A helical surface that places small apolar side chains between charged ones asks two things of a binder: it must cover a hydrophobic patch with little to grip, and accommodate opposite charges on either side. The site considered here, on a DUF465 domain-containing protein from Alphaproteobacteria, posed this problem to a nanobody of 119 residues. All structures and outcomes described below were computed predictions, untested by experiment.

The target sequence was: MNDLGPDPEAQLRERLAAARQEHADLDVAVQAISAMPTPSLGVLGRFKRRKLALKDEIAALEDQLTPDIIA

The starting binder sequence was: QWQLVESGGGLVQAGGSLRLSCTASGFTVSNFPNGWYRQTAGNEREWVAFILRTGFTDYADSVKGRFTISRDNAKNTVYLQMNSLKPEDTAVYYCATFEGPSPPLKFYWGQGTPVTVSS

Backbone model:
Amino acid sequence: MNDLGPDPEAQLRERLAAARQEHADLDVAVQAISAMPTPSLGVLGRFKRRKLALKDEIAALEDQLTPDIIA
Amino acid sequence: QWQLVESGGGLVQAGGSLRLSCTASGFTVSNFPNGWYRQTAGNEREWVAFILRTGFTDYADSVKGRFTISRDNAKNTVYLQMNSLKPEDTAVYYCATFEGPSPPLKFYWGQGTPVTVSS
Repeated sequence: MNDLGPDPEAQLRERLAAARQEHADLDVAVQAISAMPTPSLGVLGRFKRRKLALKDEIAALEDQLTPDIIA
Repeated sequence: QWQLVESGGGLVQAGGSLRLSCTASGFTVSNFPNGWYRQTAGNEREWVAFILRTGFTDYADSVKGRFTISRDNAKNTVYLQMNSLKPEDTAVYYCATFEGPSPPLKFYWGQGTPVTVSS
């Protein structure tokens, strides 16, 4: 019986869900800006870089939630 | 029937402030990314600001530091606070809600609210 405080796995799942949601929202934002006749390349670059950072964070969190790869 | 209704536009002198409101009906604004766009006499509709579901915001470089997008979930309303207004901010301002992530992206637009900034 070791679960007397916040569940660490639940915290990781919450962070993963938030990262996935923001990544999906940035996908939408990139599409919305790219649909404009003269899209701002500086803004698109910022959004694409944040998407890549979130994709890396998602992969890292997924690895932490898949313990059989260690055994 | 999803609707967005903008309000708060008008005539203001340079250096002044306006707050635009965008009230949604038929859906909850916090369930989607939202944004503000504007269209000048030159015919280009351009992006101004986004607020994502997580609350992350970002702005076009021309307005960063002067404009603030926010959301009041109790009123189902998205705001654009515009400070230090300049004549080049003169445009019709549109709020938008984006339904994705699956293509094609669906845009839901309001009717627009005109803002005129005089020198």

Residues were numbered sequentially along each chain, without an antibody numbering scheme. At the outset, binder W47 and F50 lay against an apolar patch formed by target A29, A32, I33, V43 and F47, while CDR3 covered target V28, Q31 and A32. Binder R53 and T54 met the target's acidic D25 and E22, and binder D58 and D61 paired with target R46. Each variant was made from, and compared with, the best design so far, termed the template.

Introducing P33G into CDR1 gave looser predicted binding. The proline had rested against target D25 and V28, but the glycine variant could not be placed on the target with confidence, so its contacts were unknown. Glycine offers neither a side chain nor proline's backbone restraint, and either loss may have mattered. The starting design remained the template.

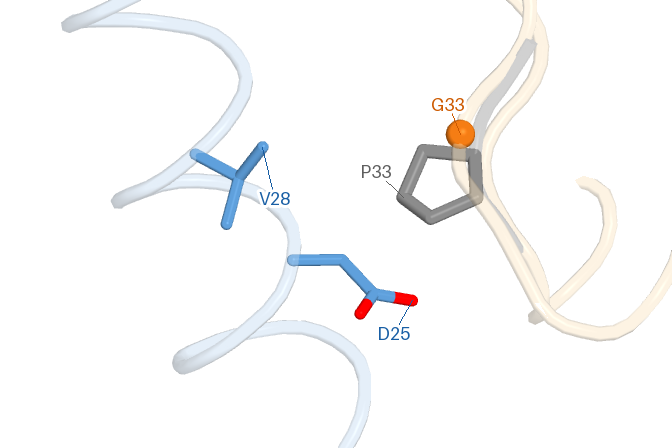
The P33G replacement beside target D25 and V28, with the old side chain in gray, the new residue in orange and target residues in blue. Here and below, any dashes link polar atoms that lie close in one sampled model; a bond that most other predictions lack is treated as absent in the text.

The F98H variant, altered in CDR3, was predicted to associate far more readily than the template. The phenylalanine had touched target V28 and A32, whereas the histidine kept only V28. Meanwhile binder F107, already in contact with target A32, extended its reach to A35 and M36. The smaller, more polar ring may have let CDR3 settle more closely along the helix, so that the benefit arose through another residue. F98H was carried forward.

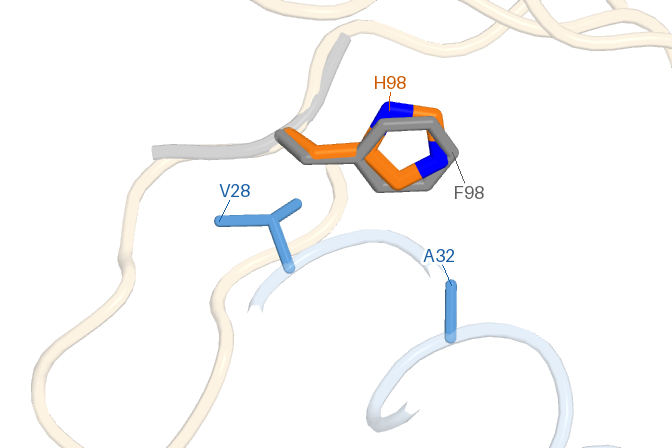
The F98H replacement with target V28 and A32.

The F56R variant of this new template kept about the same modelled affinity. In CDR2, the phenylalanine had lain against target R50. The arginine preserved that contact and formed a salt bridge with target E22, which binder L52 now touched as well. It also brought a positive charge close to target R50, and attraction and repulsion may have offset each other in this variant. The replacement was not adopted.

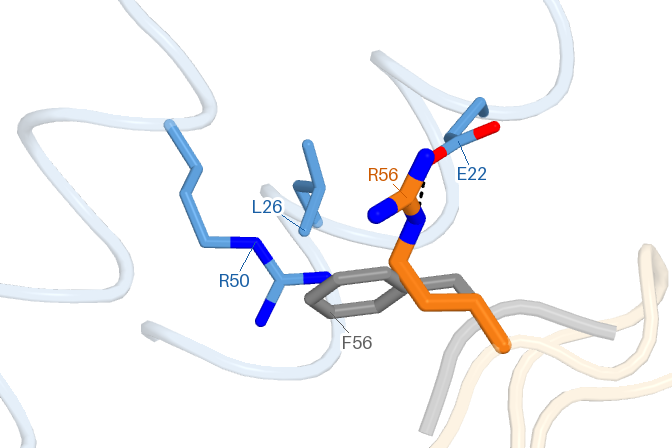
The F56R replacement with target E22, L26 and R50.

For predicted binding to the target, F107L was very harmful. The CDR3 phenylalanine had spanned target A32, A35 and M36, where the helix gave way to a loop. Leucine held no persistent contact there, and binder F50 also lost target A32. Hydrophobicity alone thus appeared insufficient, probably because covering this surface required the reach and breadth of the ring. F107 was retained.

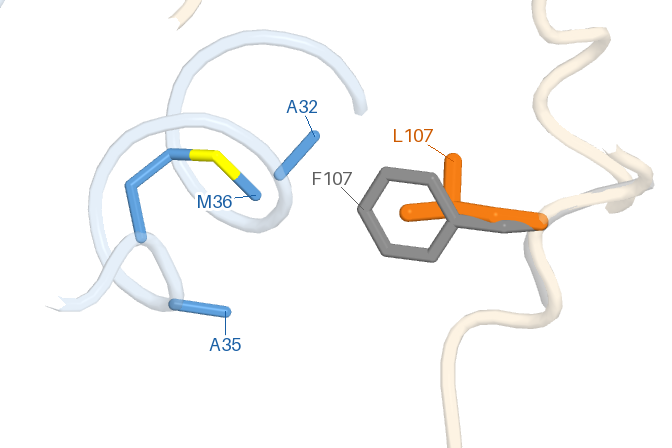
The F107L replacement with target A32, A35 and M36.

Compared with the template, L52F produced roughly equivalent computed binding. The CDR2 leucine had touched target D25 and L26, and phenylalanine added E22 and A29 to these. There was evidently room for a larger apolar group, but the wider contact brought no clear advantage, perhaps because part of it lay against acidic residues. Leucine stayed in the template.

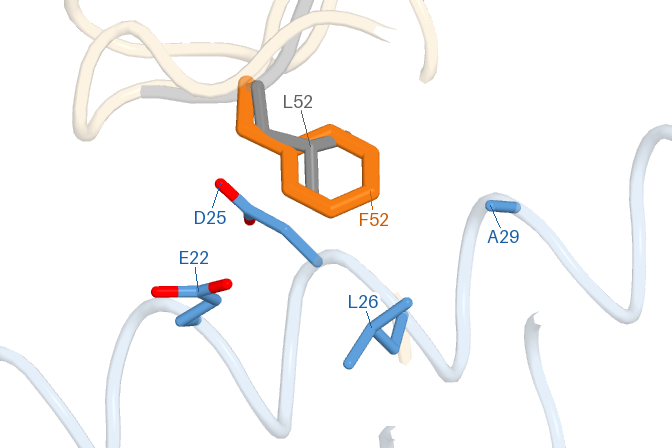
The L52F replacement with target E22, D25, L26 and A29.

When G100Y was introduced into CDR3, the modelled binding became looser. Glycine had only grazed target V28, and tyrosine made fuller contact with it, but the backbone hydrogen bond between binder P101 and target Q31 disappeared. Glycine may have permitted a loop conformation that supported this bond and was worth more than the added apolar contact. The variant was set aside.

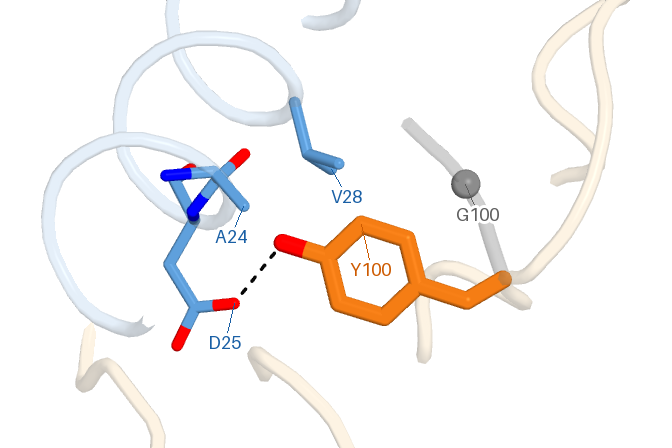
The G100Y replacement with target A24, D25 and V28.

The Y59R variant was predicted to associate about as readily as the template. This CDR2 position engaged target R46 through a backbone hydrogen bond, which arginine made just as tyrosine had. A main-chain interaction need not depend on the side chain, which probably explained why even a new positive charge was tolerated. The template was unchanged.

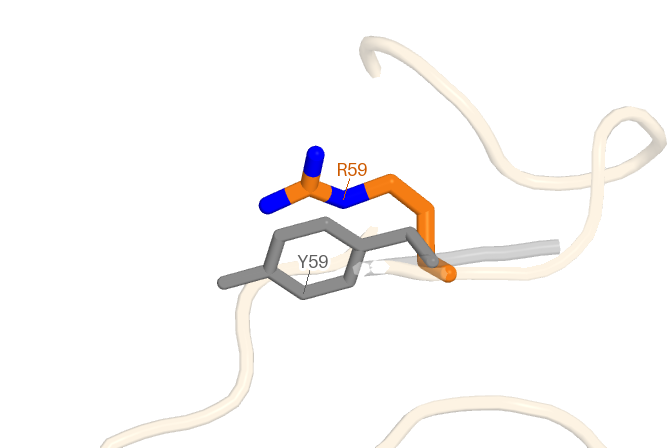
The Y59R replacement, with no target residue near enough to be drawn.

The P33G variant, this time made in the template carrying H98, suffered a large loss of predicted affinity. Glycine maintained neither of proline's contacts with target D25 and V28, and binder F50 lost its contact with target A32. This wider disturbance suggested that the rigid proline both filled space against the helix and helped to seat neighbouring parts of the binder. Proline was kept.

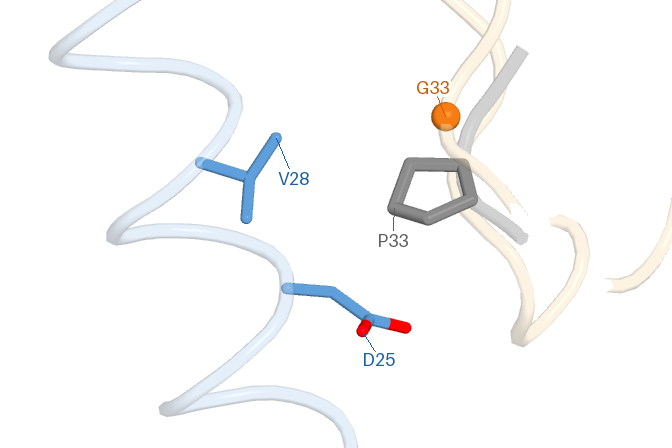
The P33G replacement with target D25 and V28.

For computed binding, Y59H was inconsequential. Histidine preserved the backbone hydrogen bond to target R46 seen with tyrosine and arginine. The agreement among these chemically different residues supported the inference that the side chain contributed little here. The replacement was not taken forward.

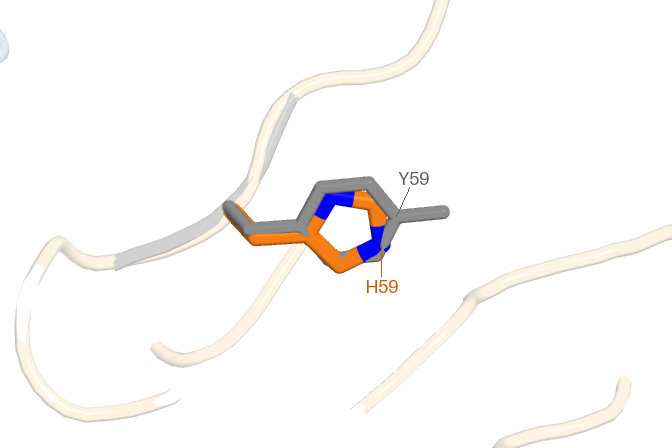
The Y59H replacement, with no target residue near enough to be drawn.

Relative to the template, P103H in CDR3 produced far looser predicted binding. The proline had merely brushed target Q31, and histidine found no lasting partner. Elsewhere, binder F56 gained contact with target L26 and binder P104 with target Q31. Against this, binder P33 and F50 parted from target V28 and A32, respectively, and binder P101 lost its backbone hydrogen bond to target Q31. P103 therefore seemed to act by shaping the loop, and it was retained.

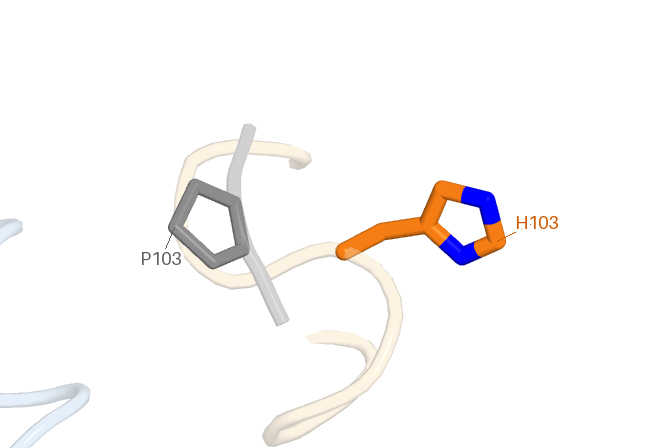
The P103H replacement, with the old binder superimposed on the new pose and no target residue near enough to be drawn.

Introducing F56Y left the modelled binding steady. Tyrosine kept the phenylalanine's contact with target R50 and also reached target E22, though without a hydrogen bond to it. As with arginine, the position appeared to accept a polar group without rewarding it, and phenylalanine remained.

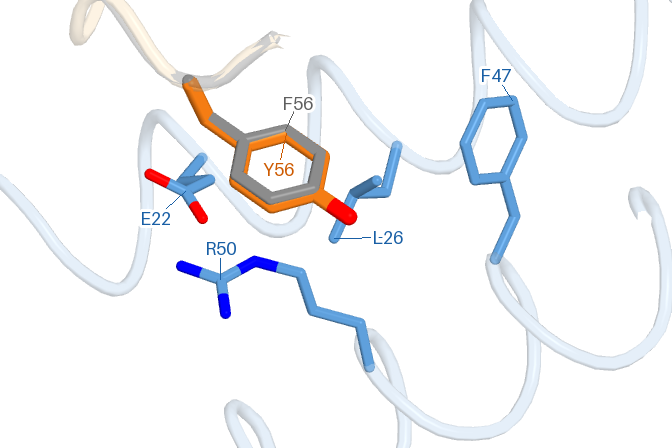
The F56Y replacement with target E22, L26, F47 and R50.

The R53H variant was predicted to associate less readily than the template. In CDR2, histidine retained arginine's contact with target Q21 and its backbone hydrogen bond to target D25, but lost both the salt bridge and the packing against D25. Shorter and mostly uncharged at neutral pH, it was presumably a poorer partner for the carboxylate. Arginine was kept.

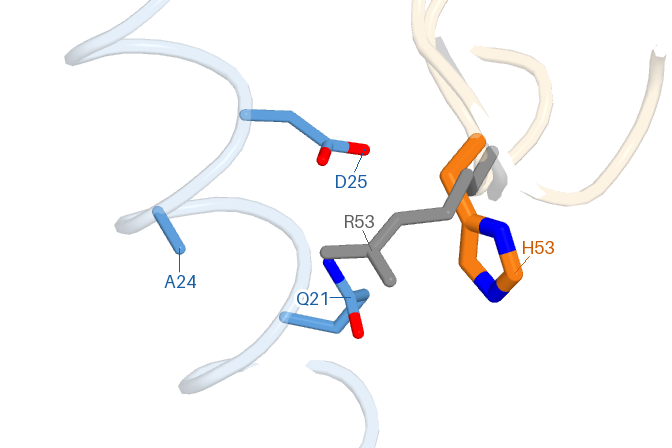
The R53H replacement with target Q21, A24 and D25.

The T54S variant gained computed affinity. The CDR2 threonine had both pressed against target E22 and hydrogen-bonded to it, whereas serine kept only the hydrogen bond. The contacts alone did not explain the gain, although removing a methyl group beside a carboxylate may have eased crowding or freed the hydroxyl to orient better. T54S joined F98H in the template.

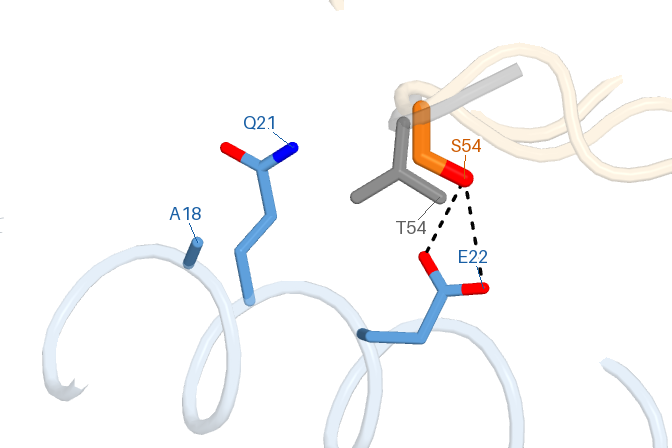
The T54S replacement with target A18, Q21 and E22.

For predicted binding, F50K was severely detrimental. This CDR2 phenylalanine had occupied the apolar centre of the site, against target A29, A32, I33 and F47. No reliable arrangement of the complex emerged with lysine, so its contacts could not be assigned. A likely cause was the exchange of a well-fitted ring for a charge that would be costly to bury. F50 was retained.

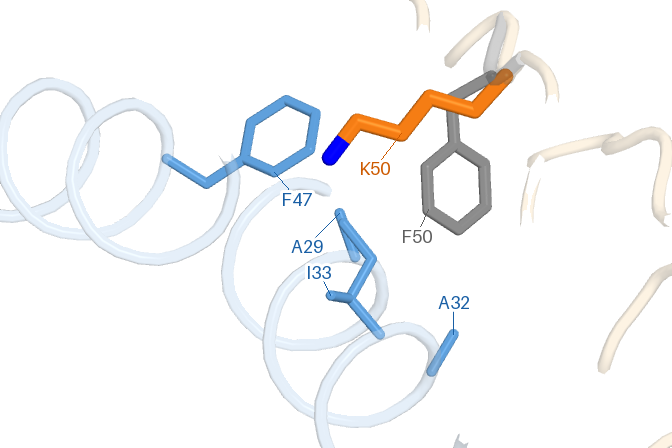
The F50K variant superimposed on the earlier design's pose, with target A29, A32, I33 and F47.

Set against the template, L105V yielded comparable modelled binding. The CDR3 leucine had covered target V28, Q31 and A32. The shorter valine gave up A32, kept the others and acquired a backbone hydrogen bond to Q31, which may have compensated for the lost contact. The template did not change.

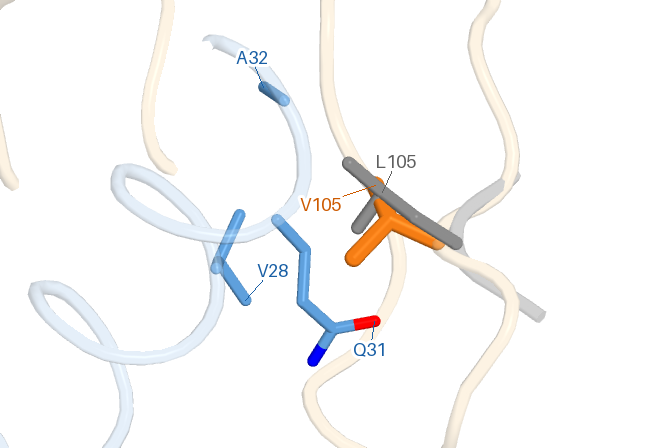
The L105V replacement with target V28, Q31 and A32.

When F56R was introduced into the template now carrying S54, predicted binding held steady. Arginine touched target R50, as phenylalanine had, and again brought like charges together. This time it formed no salt bridge with target E22, and binder F50 lost target F47. These contacts did not account for the neutral result, which made general tolerance at this position a likelier explanation than balanced charges. Phenylalanine was kept.

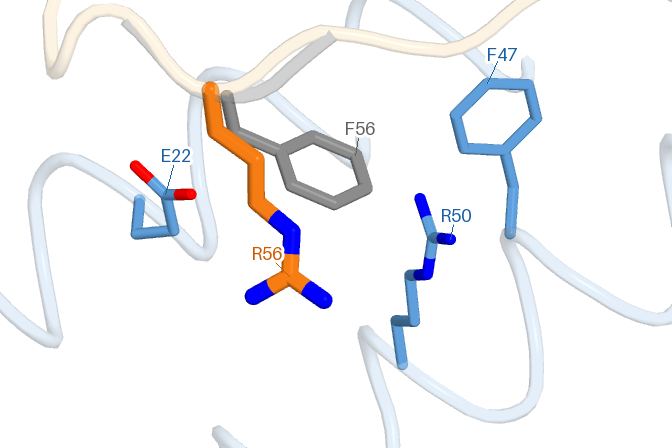
The F56R replacement with target E22, F47 and R50.

The P33R variant was computed to associate less readily than the template. Arginine preserved proline's contacts with target D25 and V28 and added a salt bridge to D25, yet binder P101 lost target D27 and binder L105 lost target V28. Together with the glycine variants, this suggested that a compact, rigid residue here helped the surrounding interface to fit. The replacement was rejected.

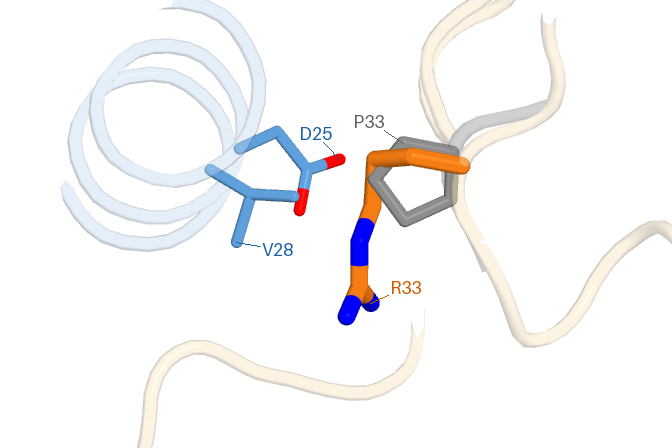
The P33R replacement with target D25 and V28.

The best design overall was F98H/T54S, which had a confidently modelled interface and was predicted to bind far better than the starting nanobody.

Its sequence was: QWQLVESGGGLVQAGGSLRLSCTASGFTVSNFPNGWYRQTAGNEREWVAFILRSGFTDYADSVKGRFTISRDNAKNTVYLQMNSLKPEDTAVYYCATHEGPSPPLKFYWGQGTPVTVSS

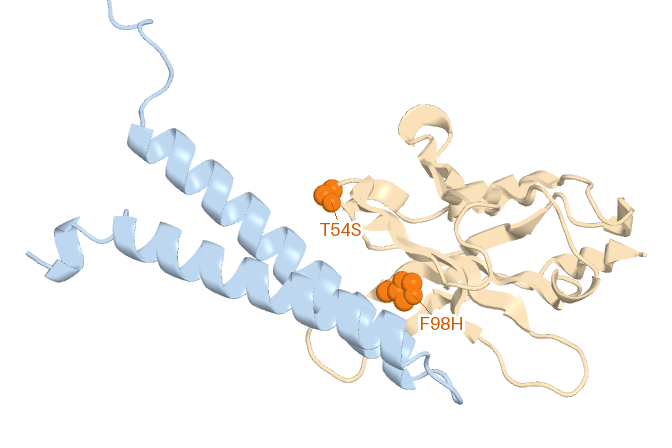
The whole final complex, with the target in pale blue, the binder in pale orange and the side chains changed by F98H/T54S as orange spheres.

Taken together, the predictions favored aromatic cover of the target's apolar surface, with binder F50 at its centre and F107 over target A32, A35 and M36. Histidine was preferred to phenylalanine at binder position 98, apparently because it let F107 engage more fully. On the acidic flank, the predictions favored arginine at binder position 53 for target D25, and a small hydroxyl side chain at position 54 for target E22. Binder W47, D58 and D61 made the same contacts in the final design as at the start, but their importance was never tested.

The predictions also favored keeping binder P33, G100 and P103, which probably set loop shape, whereas positions 52, 56, 59 and 105 tolerated the replacements tried without benefiting from them. They disfavored a charge in the apolar centre, a smaller aliphatic residue at binder position 107, and new local contacts, even a salt bridge, obtained at the expense of the fit of CDR3 along the helix.